User: The target is the SOS response transcriptional repressor, a RecA-mediated autopeptidase, from Clostridium perfringens.

Target sequence: MNIGKNIRRIRKSKGLTIRDLSKKSEVSQGYISDLENERETRPSLDVLGKLANALEVPITNFLEVEIYDELPLANNYRDALIGLTNYINYVTRKNNCELNDIDSEEIVELIESIVLTKIKFYKKKKG

Starting binder: SSSILELLVEKVDERLEKIAEELKKEGLSDEEVDKVLAIMIAQAADVIEFYIASRSGRPNEALVERADKSISRNMRELDKILRDSQ

The predicted pose of the binder on its target:
């Protein structure tokens, strides 16, 4: 998790104090301080949106993810599909769970929804 | 079982190939499309783990935190690829 550290980094890069960001975003100074110092770790998307608008950056700049070692990223689509197969097999065994046809359809729809949402968001920026 | 897992992967491949065609219409190169799909599969792995764990009655804060980290990373990488394709 790095949301609060990303807010602080971006705020400082823009030359803003916490008070400045509070005024521009209408988010309290105390809450911004709590986020930046990791005393609050679950901000709403509404709060993140207000901060992103005030800092003039996309909300995704706050959502940067640390490098994760549990599932290595593949360099290409085909290796990624092979990795996914192995990972799902591992996770189902780890959780004593078996997938059925309904689970398969729901998982496919979740994946597709995430991708389509990103494409739609991208097209909105271009339009 | 193994056959359901194979069907899941086939369905994912089929749906993502349709998305690949859409990305090519938007001007992405074959290499860029390949990278986008690989990132999407990495995202899928975390969503699938969360889904499976919730069925087992075991979702917890560590899993939520891991999924949040992965979603953020994948969104950043996708945003970079889609912007650079312009």
């Amino acid at each position: 998790m790095n949301i609060g550290k990303n807010i602080r980094r971006i705020r400082k890069s823009k030359g803003l104090t916490i008070r400045d960001l509070s005024k521009k975003s209408e988010v309290s100074q105390g809450y911004i301080s709590d986020l930046e110092n990791e005393r609050e770790t679950r901000p709403s998307l509404d709060v993140l949106g207000k901060l992103a608008n005030a800092l003039e950056v996309p909300i995704t700049n706050f959502l940067e993810v640390e490098i994760y070692d549990e599932l290595p990223l593949a360099n290409n689509y085909r290796d990624a599909l092979i990795g996914l197969t192995n990972y799902i097999n591992y996770v189902t065994r780890k959780n004593n769970c078996e997938l059925n046809d309904i689970d398969s359809e729901e998982i496919v729809e979740l994946i597709e929804s995430i991708v389509l949402t990103k494409i739609k968001f991208y097209k909105k920026k271009k339009g | 079982s193994s056959s359901i897992l194979e069907l899941l992967v086939e369905k994912v491949d089929e749906r993502l190939e349709k998305i690949a065609e859409e990305l090519k219409k938007e001007g992405l190169s074959d290499e860029e499309v390949d990278k986008v799909l690989a990132i999407m599969i990495a995202q899928a792995a975390d969503v699938i783990e969360f889904y499976i764990a919730s069925r087992s009655g075991r979702p917890n804060e560590a899993l939520v935190e891991r999924a949040d980290k992965s979603i953020s990373r994948n969104m950043r990488e996708l945003d970079k690829i889609l912007r650079d394709s312009q």

All structures and binding effects here are predictions, obtained by scoring modelled interfaces rather than by measurement.

What does Leu5Ala/Lys11Arg/Leu78Phe do to the binder?

Model: Predicted binding is improved, and this becomes the reference. In helix 1, Arg11 keeps lysine's contact with target Val108 and adds hydrogen bonds to Ser104 and the Asp101 backbone. In helix 3, Phe78 reaches beyond target Lys118 to Val115 and Ile119. These gains may outweigh Ala5 giving up target Thr85 and Asn89, though the pose shifts and no mutation is isolated.

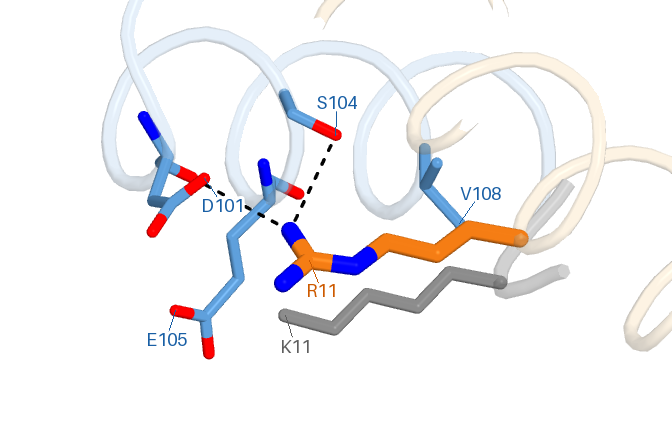
Lys11Arg near target Asp101, Ser104 and Val108, with the old side chain gray, the new one orange and target residues blue. Dashes in these pictures mark polar contacts in a single prediction; some don't hold up in repeat predictions, and the text doesn't count them.

User: What about Ile4Leu/Asp13Glu/Arg15Tyr?

Model: Predicted affinity falls sharply, and the binder cannot be placed reliably. In the reference, Ile4 touches target Leu99, Asp13 hydrogen-bonds to Tyr77, and Arg15 pairs with Glu112. Tyrosine cannot supply that salt bridge, and the longer glutamate may miss Tyr77, but both explanations are inferences.

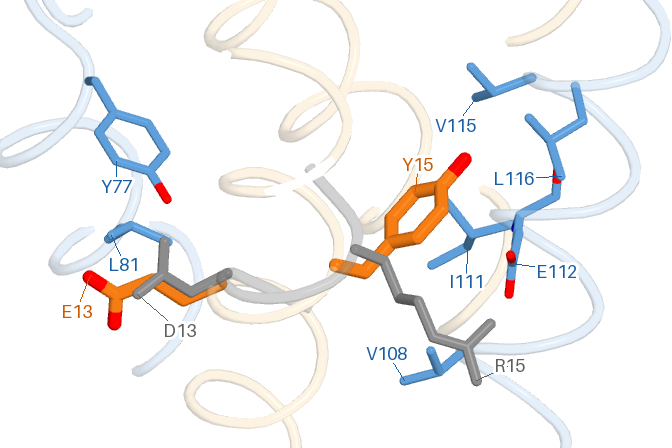
Arg15Tyr and Asp13Glu with target Tyr77, Val108 and Glu112.

User: And Glu49Ile/Arg55His/Met75Val?

Model: It is inferior by the score. In helix 2, Ile49 meets target Tyr68 and Tyr87 but cannot keep glutamate's hydrogen bond to Tyr87. His55 only grazes target Ile102, forfeiting arginine's salt bridge to Asp103. Val75 still touches target Lys118, so the lost polar links are the likelier cause.

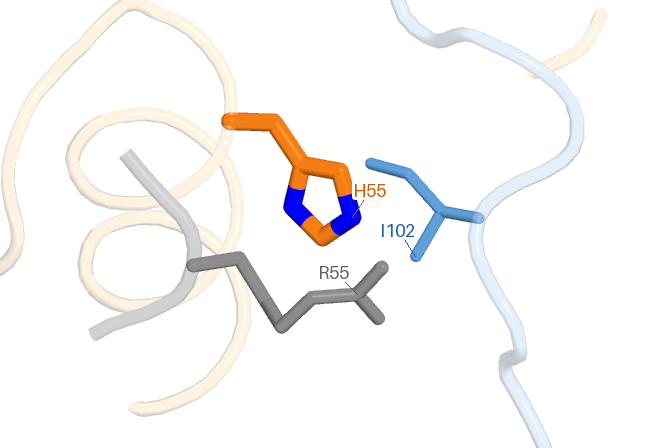
Arg55His beside target Ile102, with the old binder overlaid on the new pose.

User: How does Glu14Lys/Leu16Ile/Tyr51Arg fare?

Model: Predicted binding is reduced, and the pose is uncertain. Glu14 has no stable partner to lose, but Leu16 rests against target Tyr77, while Tyr51 lies along Ile107 and hydrogen-bonds to Asp103 and Glu106. Arginine might seem suited to those acids, yet it lacks the ring that covers them.

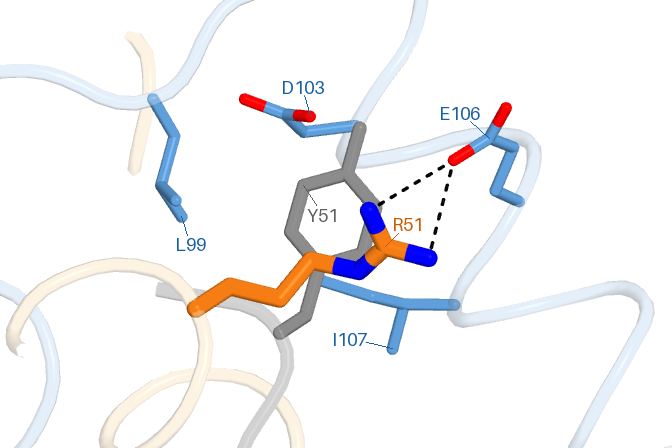
Tyr51Arg with target Asp103, Glu106 and Ile107.

User: What happens with Arg15Lys/Ile48Val/Arg66Phe?

Model: This step is predicted to be helpful and becomes the reference. Lys15 stays against target Val108 and Glu112, though without the salt bridge. Val48 keeps target Ile88 but leaves Ile107, and neither residue at position 66 has a steady partner. The pose shifts, bringing binder Val36 onto target Tyr122, but the contacts do not clearly explain the gain.

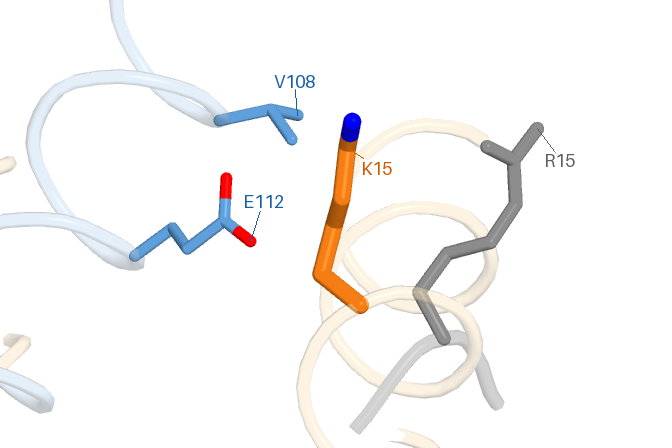
Arg15Lys by target Val108 and Glu112, with the old binder overlaid on the new pose.

User: What comes of Val9Thr/Leu16Glu/Pro59Glu?

Model: It is far inferior by the score. Thr9 hydrogen-bonds to target Thr85 but loses Leu84. Glu16 keeps target Tyr77 but loses Val115, and loop position 59 stays out of contact. Putting polar groups against this hydrophobic surface probably costs more than the hydrogen bond repays.

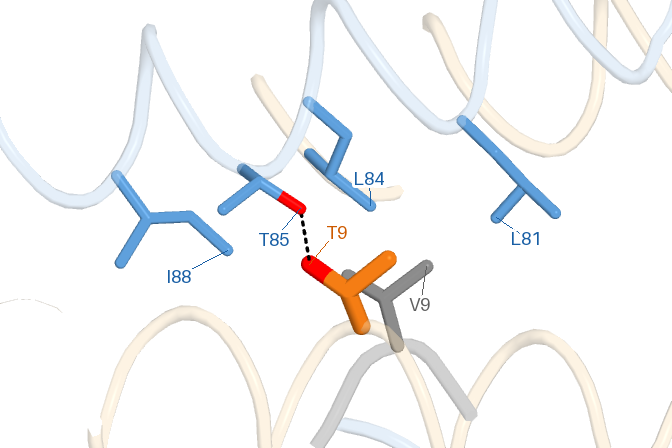
Val9Thr facing target Leu81, Leu84 and Thr85.

User: What about Leu16Ile/Ala38Ile/Glu49Leu?

Model: Predicted binding is greatly reduced. Ile16 trades target Val115 for Leu81, Ile38 meets Leu71 instead of Asn76, and Leu49 merely brushes Tyr87, without a hydrogen bond. In the shifted pose, binder Asp13 and Glu32 also lose their polar links to target Tyr77 and Lys126, so the damage appears widespread.

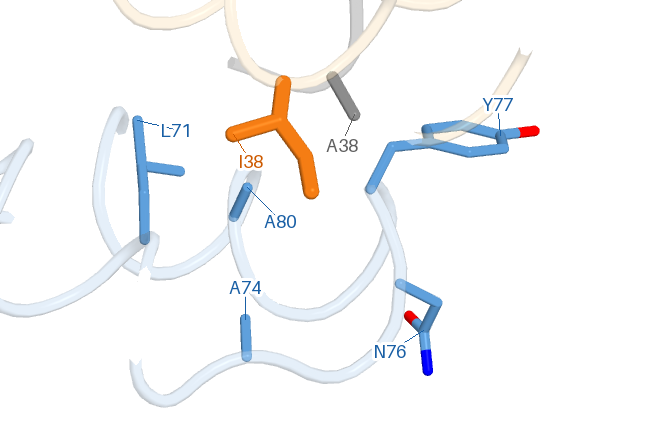
Ala38Ile near target Leu71, Asn76 and Tyr77.

User: And Ser2Leu/Leu16Val?

Model: This is predicted to be very harmful, and no dependable pose emerges. Ser2 only skims target Asn89, whereas Leu16 spans Tyr77 and Val115, making position 16 the stronger suspect. Valine, like isoleucine, branches close to the backbone, which may fit poorly in this helix.

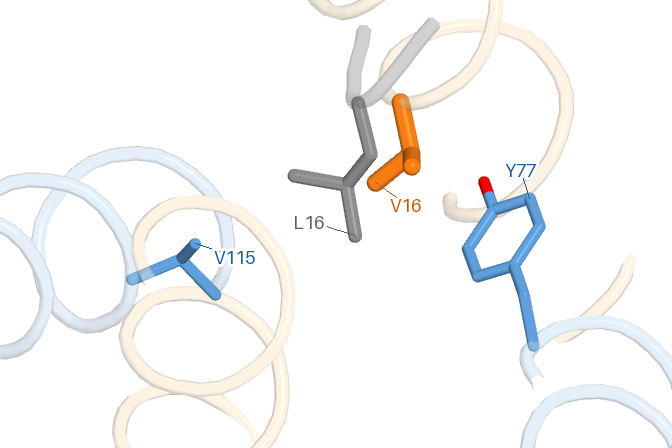
Leu16Val with target Tyr77 and Val115, the variant overlaid on the earlier pose.

User: How about Leu16Ala/Glu32Asp/Asp34Leu?

Model: Predicted binding is essentially unchanged, and the reference stays. Ala16 hardly reaches target Tyr77, Asp32 loses the salt bridge to Lys126, and Leu34 gives up a hydrogen bond to the Tyr77 backbone. New contacts in the shifted pose, including binder Met40 with target Ile111, may compensate. Bulk at position 16 thus seems dispensable here, so branching or charge better explains the earlier losses.

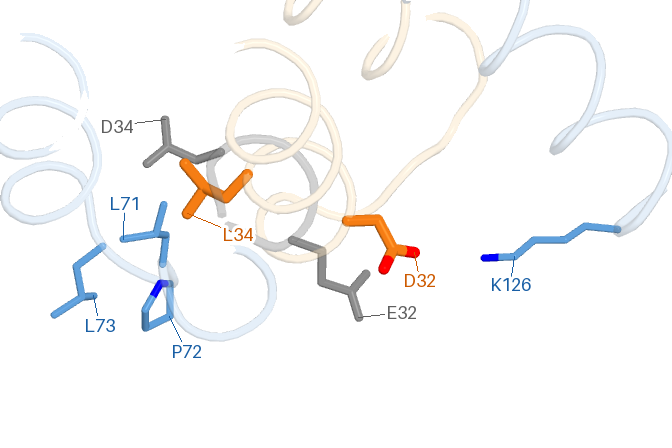
Asp34Leu and Glu32Asp with target Leu71, Leu73 and Lys126, the old binder overlaid on the new pose.

User: What does Val9Met/Val36Tyr do?

Model: Predicted affinity drops steeply, with no trustworthy placement of the binder. Val9 normally nestles among target Leu81, Leu84 and Thr85, and Val36 sits against Tyr122. Both replacements are larger, so crowding at either site is plausible.

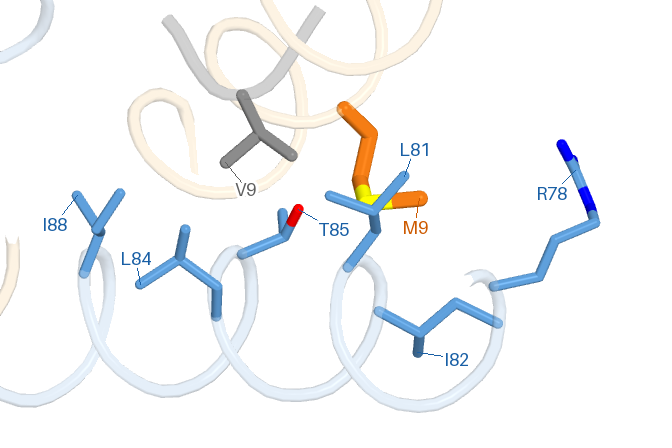
Val9Met among target Leu81, Leu84 and Thr85, the variant overlaid on the earlier pose.

User: And Gln43Ser/Asp46Glu/Arg55Glu?

Model: By the score, it is much inferior. Ser43 no longer reaches target Lys118, and Glu46 gains only a faint contact with Met1. Glu55 loses the salt bridge to target Asp103, which its reversed charge would be expected to repel. As the pose shifts, helix 1 also sheds hydrophobic contacts.

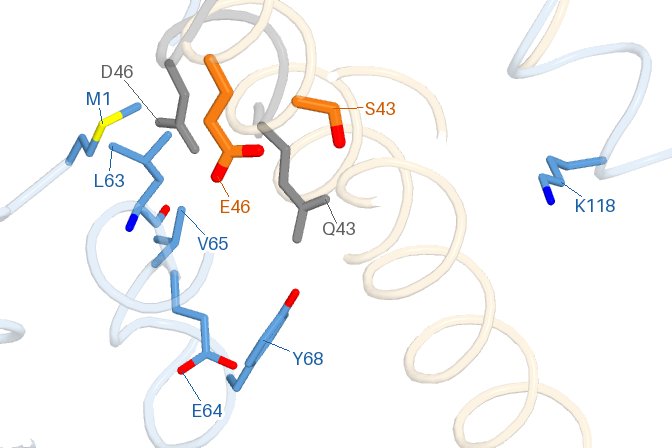
Asp46Glu and Gln43Ser with target Met1 and Lys118.

User: What is the effect of Ile41Glu/Gln43Asp?

Model: Predicted binding is strongly reduced. Ile41 fills a patch formed by target Tyr77, Ala80, Leu81 and Leu84, of which Glu41 keeps only Ala80. Asp43 forms a salt bridge with target Lys118, but this apparently cannot offset placing a charge on such a greasy patch.

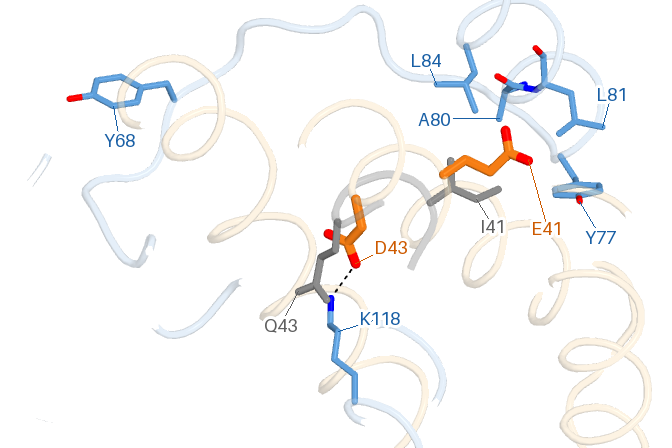
Ile41Glu and Gln43Asp with target Tyr77, Ala80, Leu81, Leu84 and Lys118.

User: How does Leu28Phe/Ala38Ile fare?

Model: It is superior by the score and becomes the reference. In the loop after helix 1, Leu28 has no steady partner, whereas Phe28 lies against target Tyr122 and Lys126. Ile38 touches target Asn76, as alanine does. The ring offers an attractive explanation, but the pose shifts and Ile38 may contribute. Its earlier appearance in a losing step evidently does not rule it out.

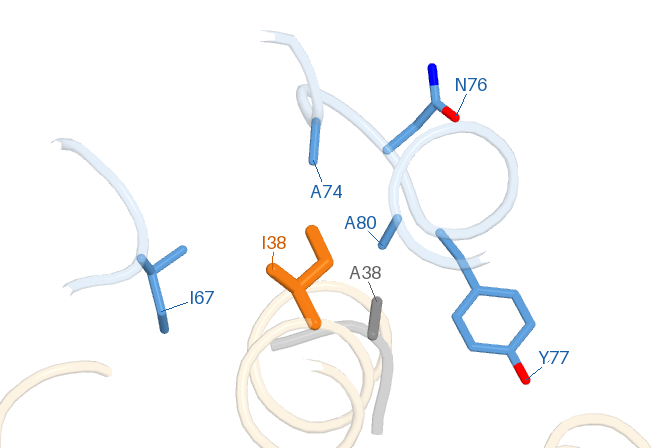
Ala38Ile near target Asn76, Tyr77 and Ala80.

User: What about Leu8Phe/Leu63Val/Asp79Glu?

Model: Predicted affinity falls a long way. Phe8 touches target Ser104 instead of the hydrophobic Ile88 and Ile107, while position 63 stays out of contact. Glu79 gains a salt bridge to target Lys118, but the pose moves and binder Phe28 loses Tyr122 and Lys126.

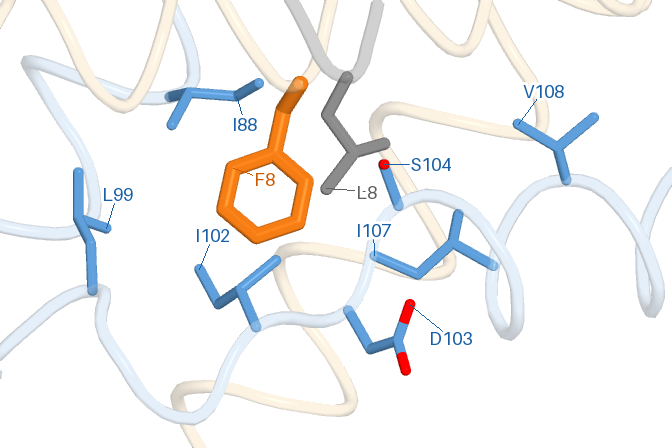
Leu8Phe with target Ile88, Ser104 and Ile107.

User: And Leu37Gln/Lys69Asp/Met75Leu?

Model: The combination is predicted to be harmful. Gln37 still meets target Tyr77, though with a more polar side chain, and Asp69 picks up Thr60. Leu75 loses methionine's contact with target Phe121, and binder Val36 and Met40 let go of Tyr122 and Ile119. Thinner hydrophobic coverage of that target helix may be responsible.

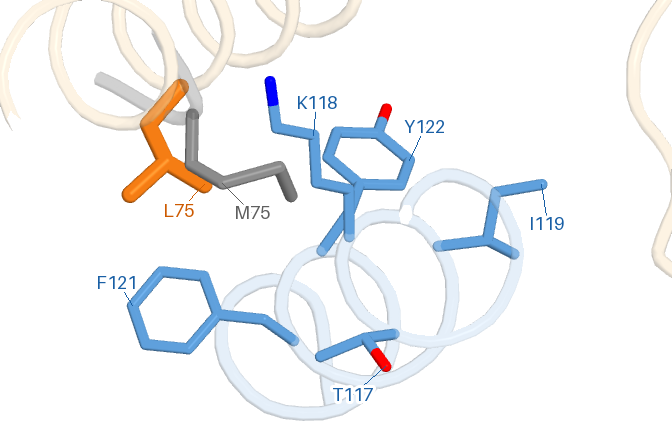
Met75Leu near target Lys118, Phe121 and Tyr122.

User: What happens with Arg11His/Leu23Val/Leu82Asn?

Model: Predicted binding is reduced. His11 preserves the contact with target Val108. However, the shorter Val23 leaves target Lys123 and scarcely reaches Ile119, and polar Asn82 abandons Tyr122. Both leucines probably help by covering the target's C-terminal helix.

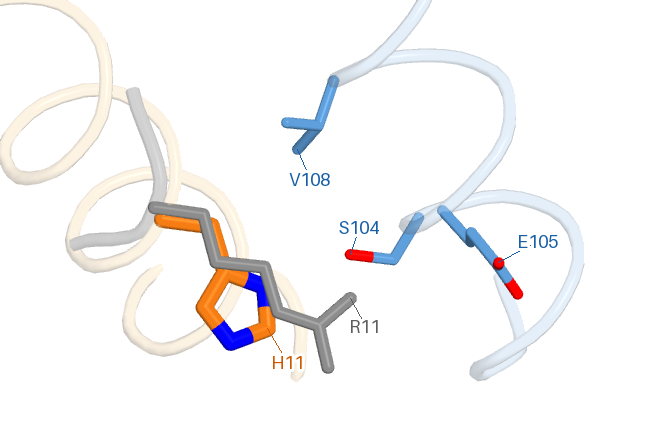
Arg11His with target Ser104, Glu105 and Val108.

User: How about Leu7Gln/Leu8Phe?

Model: It is markedly inferior by the score. Position 7 has no steady target contact either way. Phe8 retains target Ile88 and Ile107 and adds Ser104, yet binder Arg11, Ile19 and Phe28 lose Val108, Leu116 and Lys126, respectively. Both steps containing Phe8 fare badly, suggesting that the ring disturbs the wider fit.

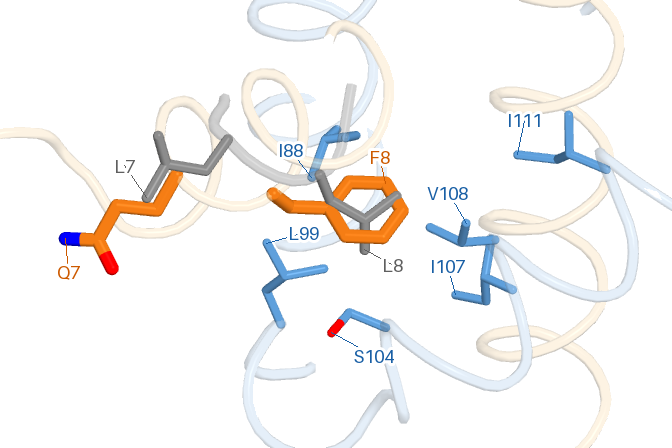
Leu8Phe and Leu7Gln with target Ile88, Ser104, Ile107 and Val108.

User: And Leu63Val/Lys69Asp?

Model: Predicted affinity falls. These helix 3 positions have no steady partners in the reference. Val63 now meets target Leu45 and Asp69 meets Thr60, while the pose shifts and binder Asn74 loses target Lys118. The contacts explain little, though valine and aspartate both favor helices less than the residues they replace.

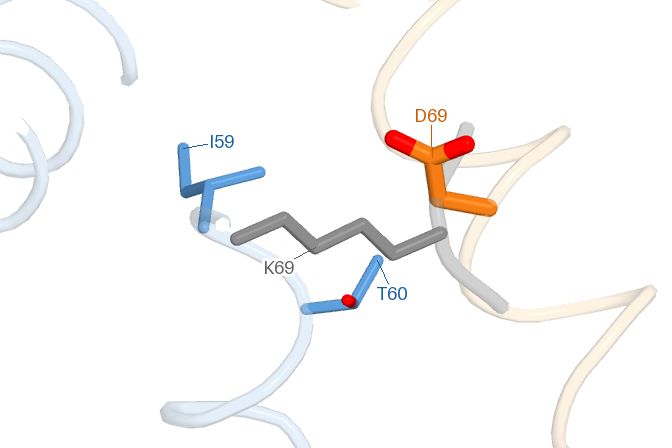
Lys69Asp near target Ile59 and Thr60, with the old binder overlaid on the new pose.

User: Which design is best overall, and what does this target want?

Model: The best carries Leu5Ala/Lys11Arg/Leu78Phe, Arg15Lys/Ile48Val/Arg66Phe and Leu28Phe/Ala38Ile. It is far superior to the start by the score, and its interface is predicted with confidence.

Final binder: SSSIAELLVERVDEKLEKIAEELKKEGFSDEEVDKVLIIMIAQAADVVEFYIASRSGRPNEALVEFADKSISRNMREFDKILRDSQ

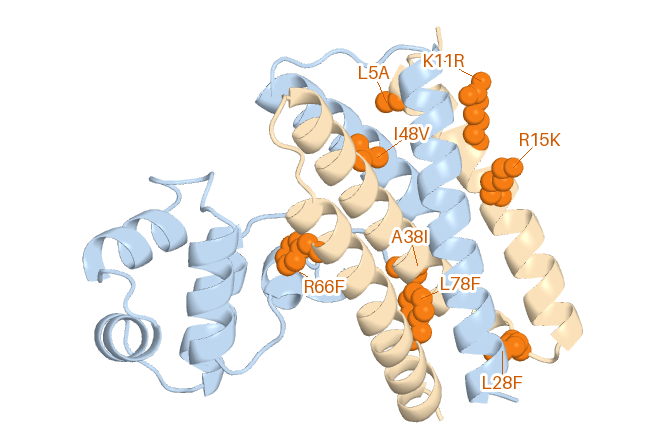
The final complex, with the target pale blue, the binder pale orange and side chains that differ from the start as orange spheres.

The predictions favor a closely fitted hydrophobic core: binder Leu8 against target Ile88 and Ile107, Val9 against Leu81 and Leu84, and Ile41 in the patch beside Tyr77. At binder position 16, leucine is retained and alanine appears tolerable. They also favor covering the target's C-terminal helix, with binder Leu23 on Ile119, Met75 on Phe121, and Phe28, Val36, Phe78 and Leu82 around Tyr122.

Around that core, the predictions favor matched polar partners. Binder Asp13 and Glu49 hydrogen-bond to target Tyr77 and Tyr87, and Tyr51 to Asp103 and Glu106. Positive side chains suit binder positions 15 and 55, facing target Glu112 and Asp103, and Lys15 makes its salt bridge in the final model.

They disfavor extra bulk at binder positions 8 and 9, polar residues at 9 and 41, beta-branched or acidic residues at 16, and loss of the polar links at 49 and 55. Because every step combines mutations, each of these preferences remains an inference.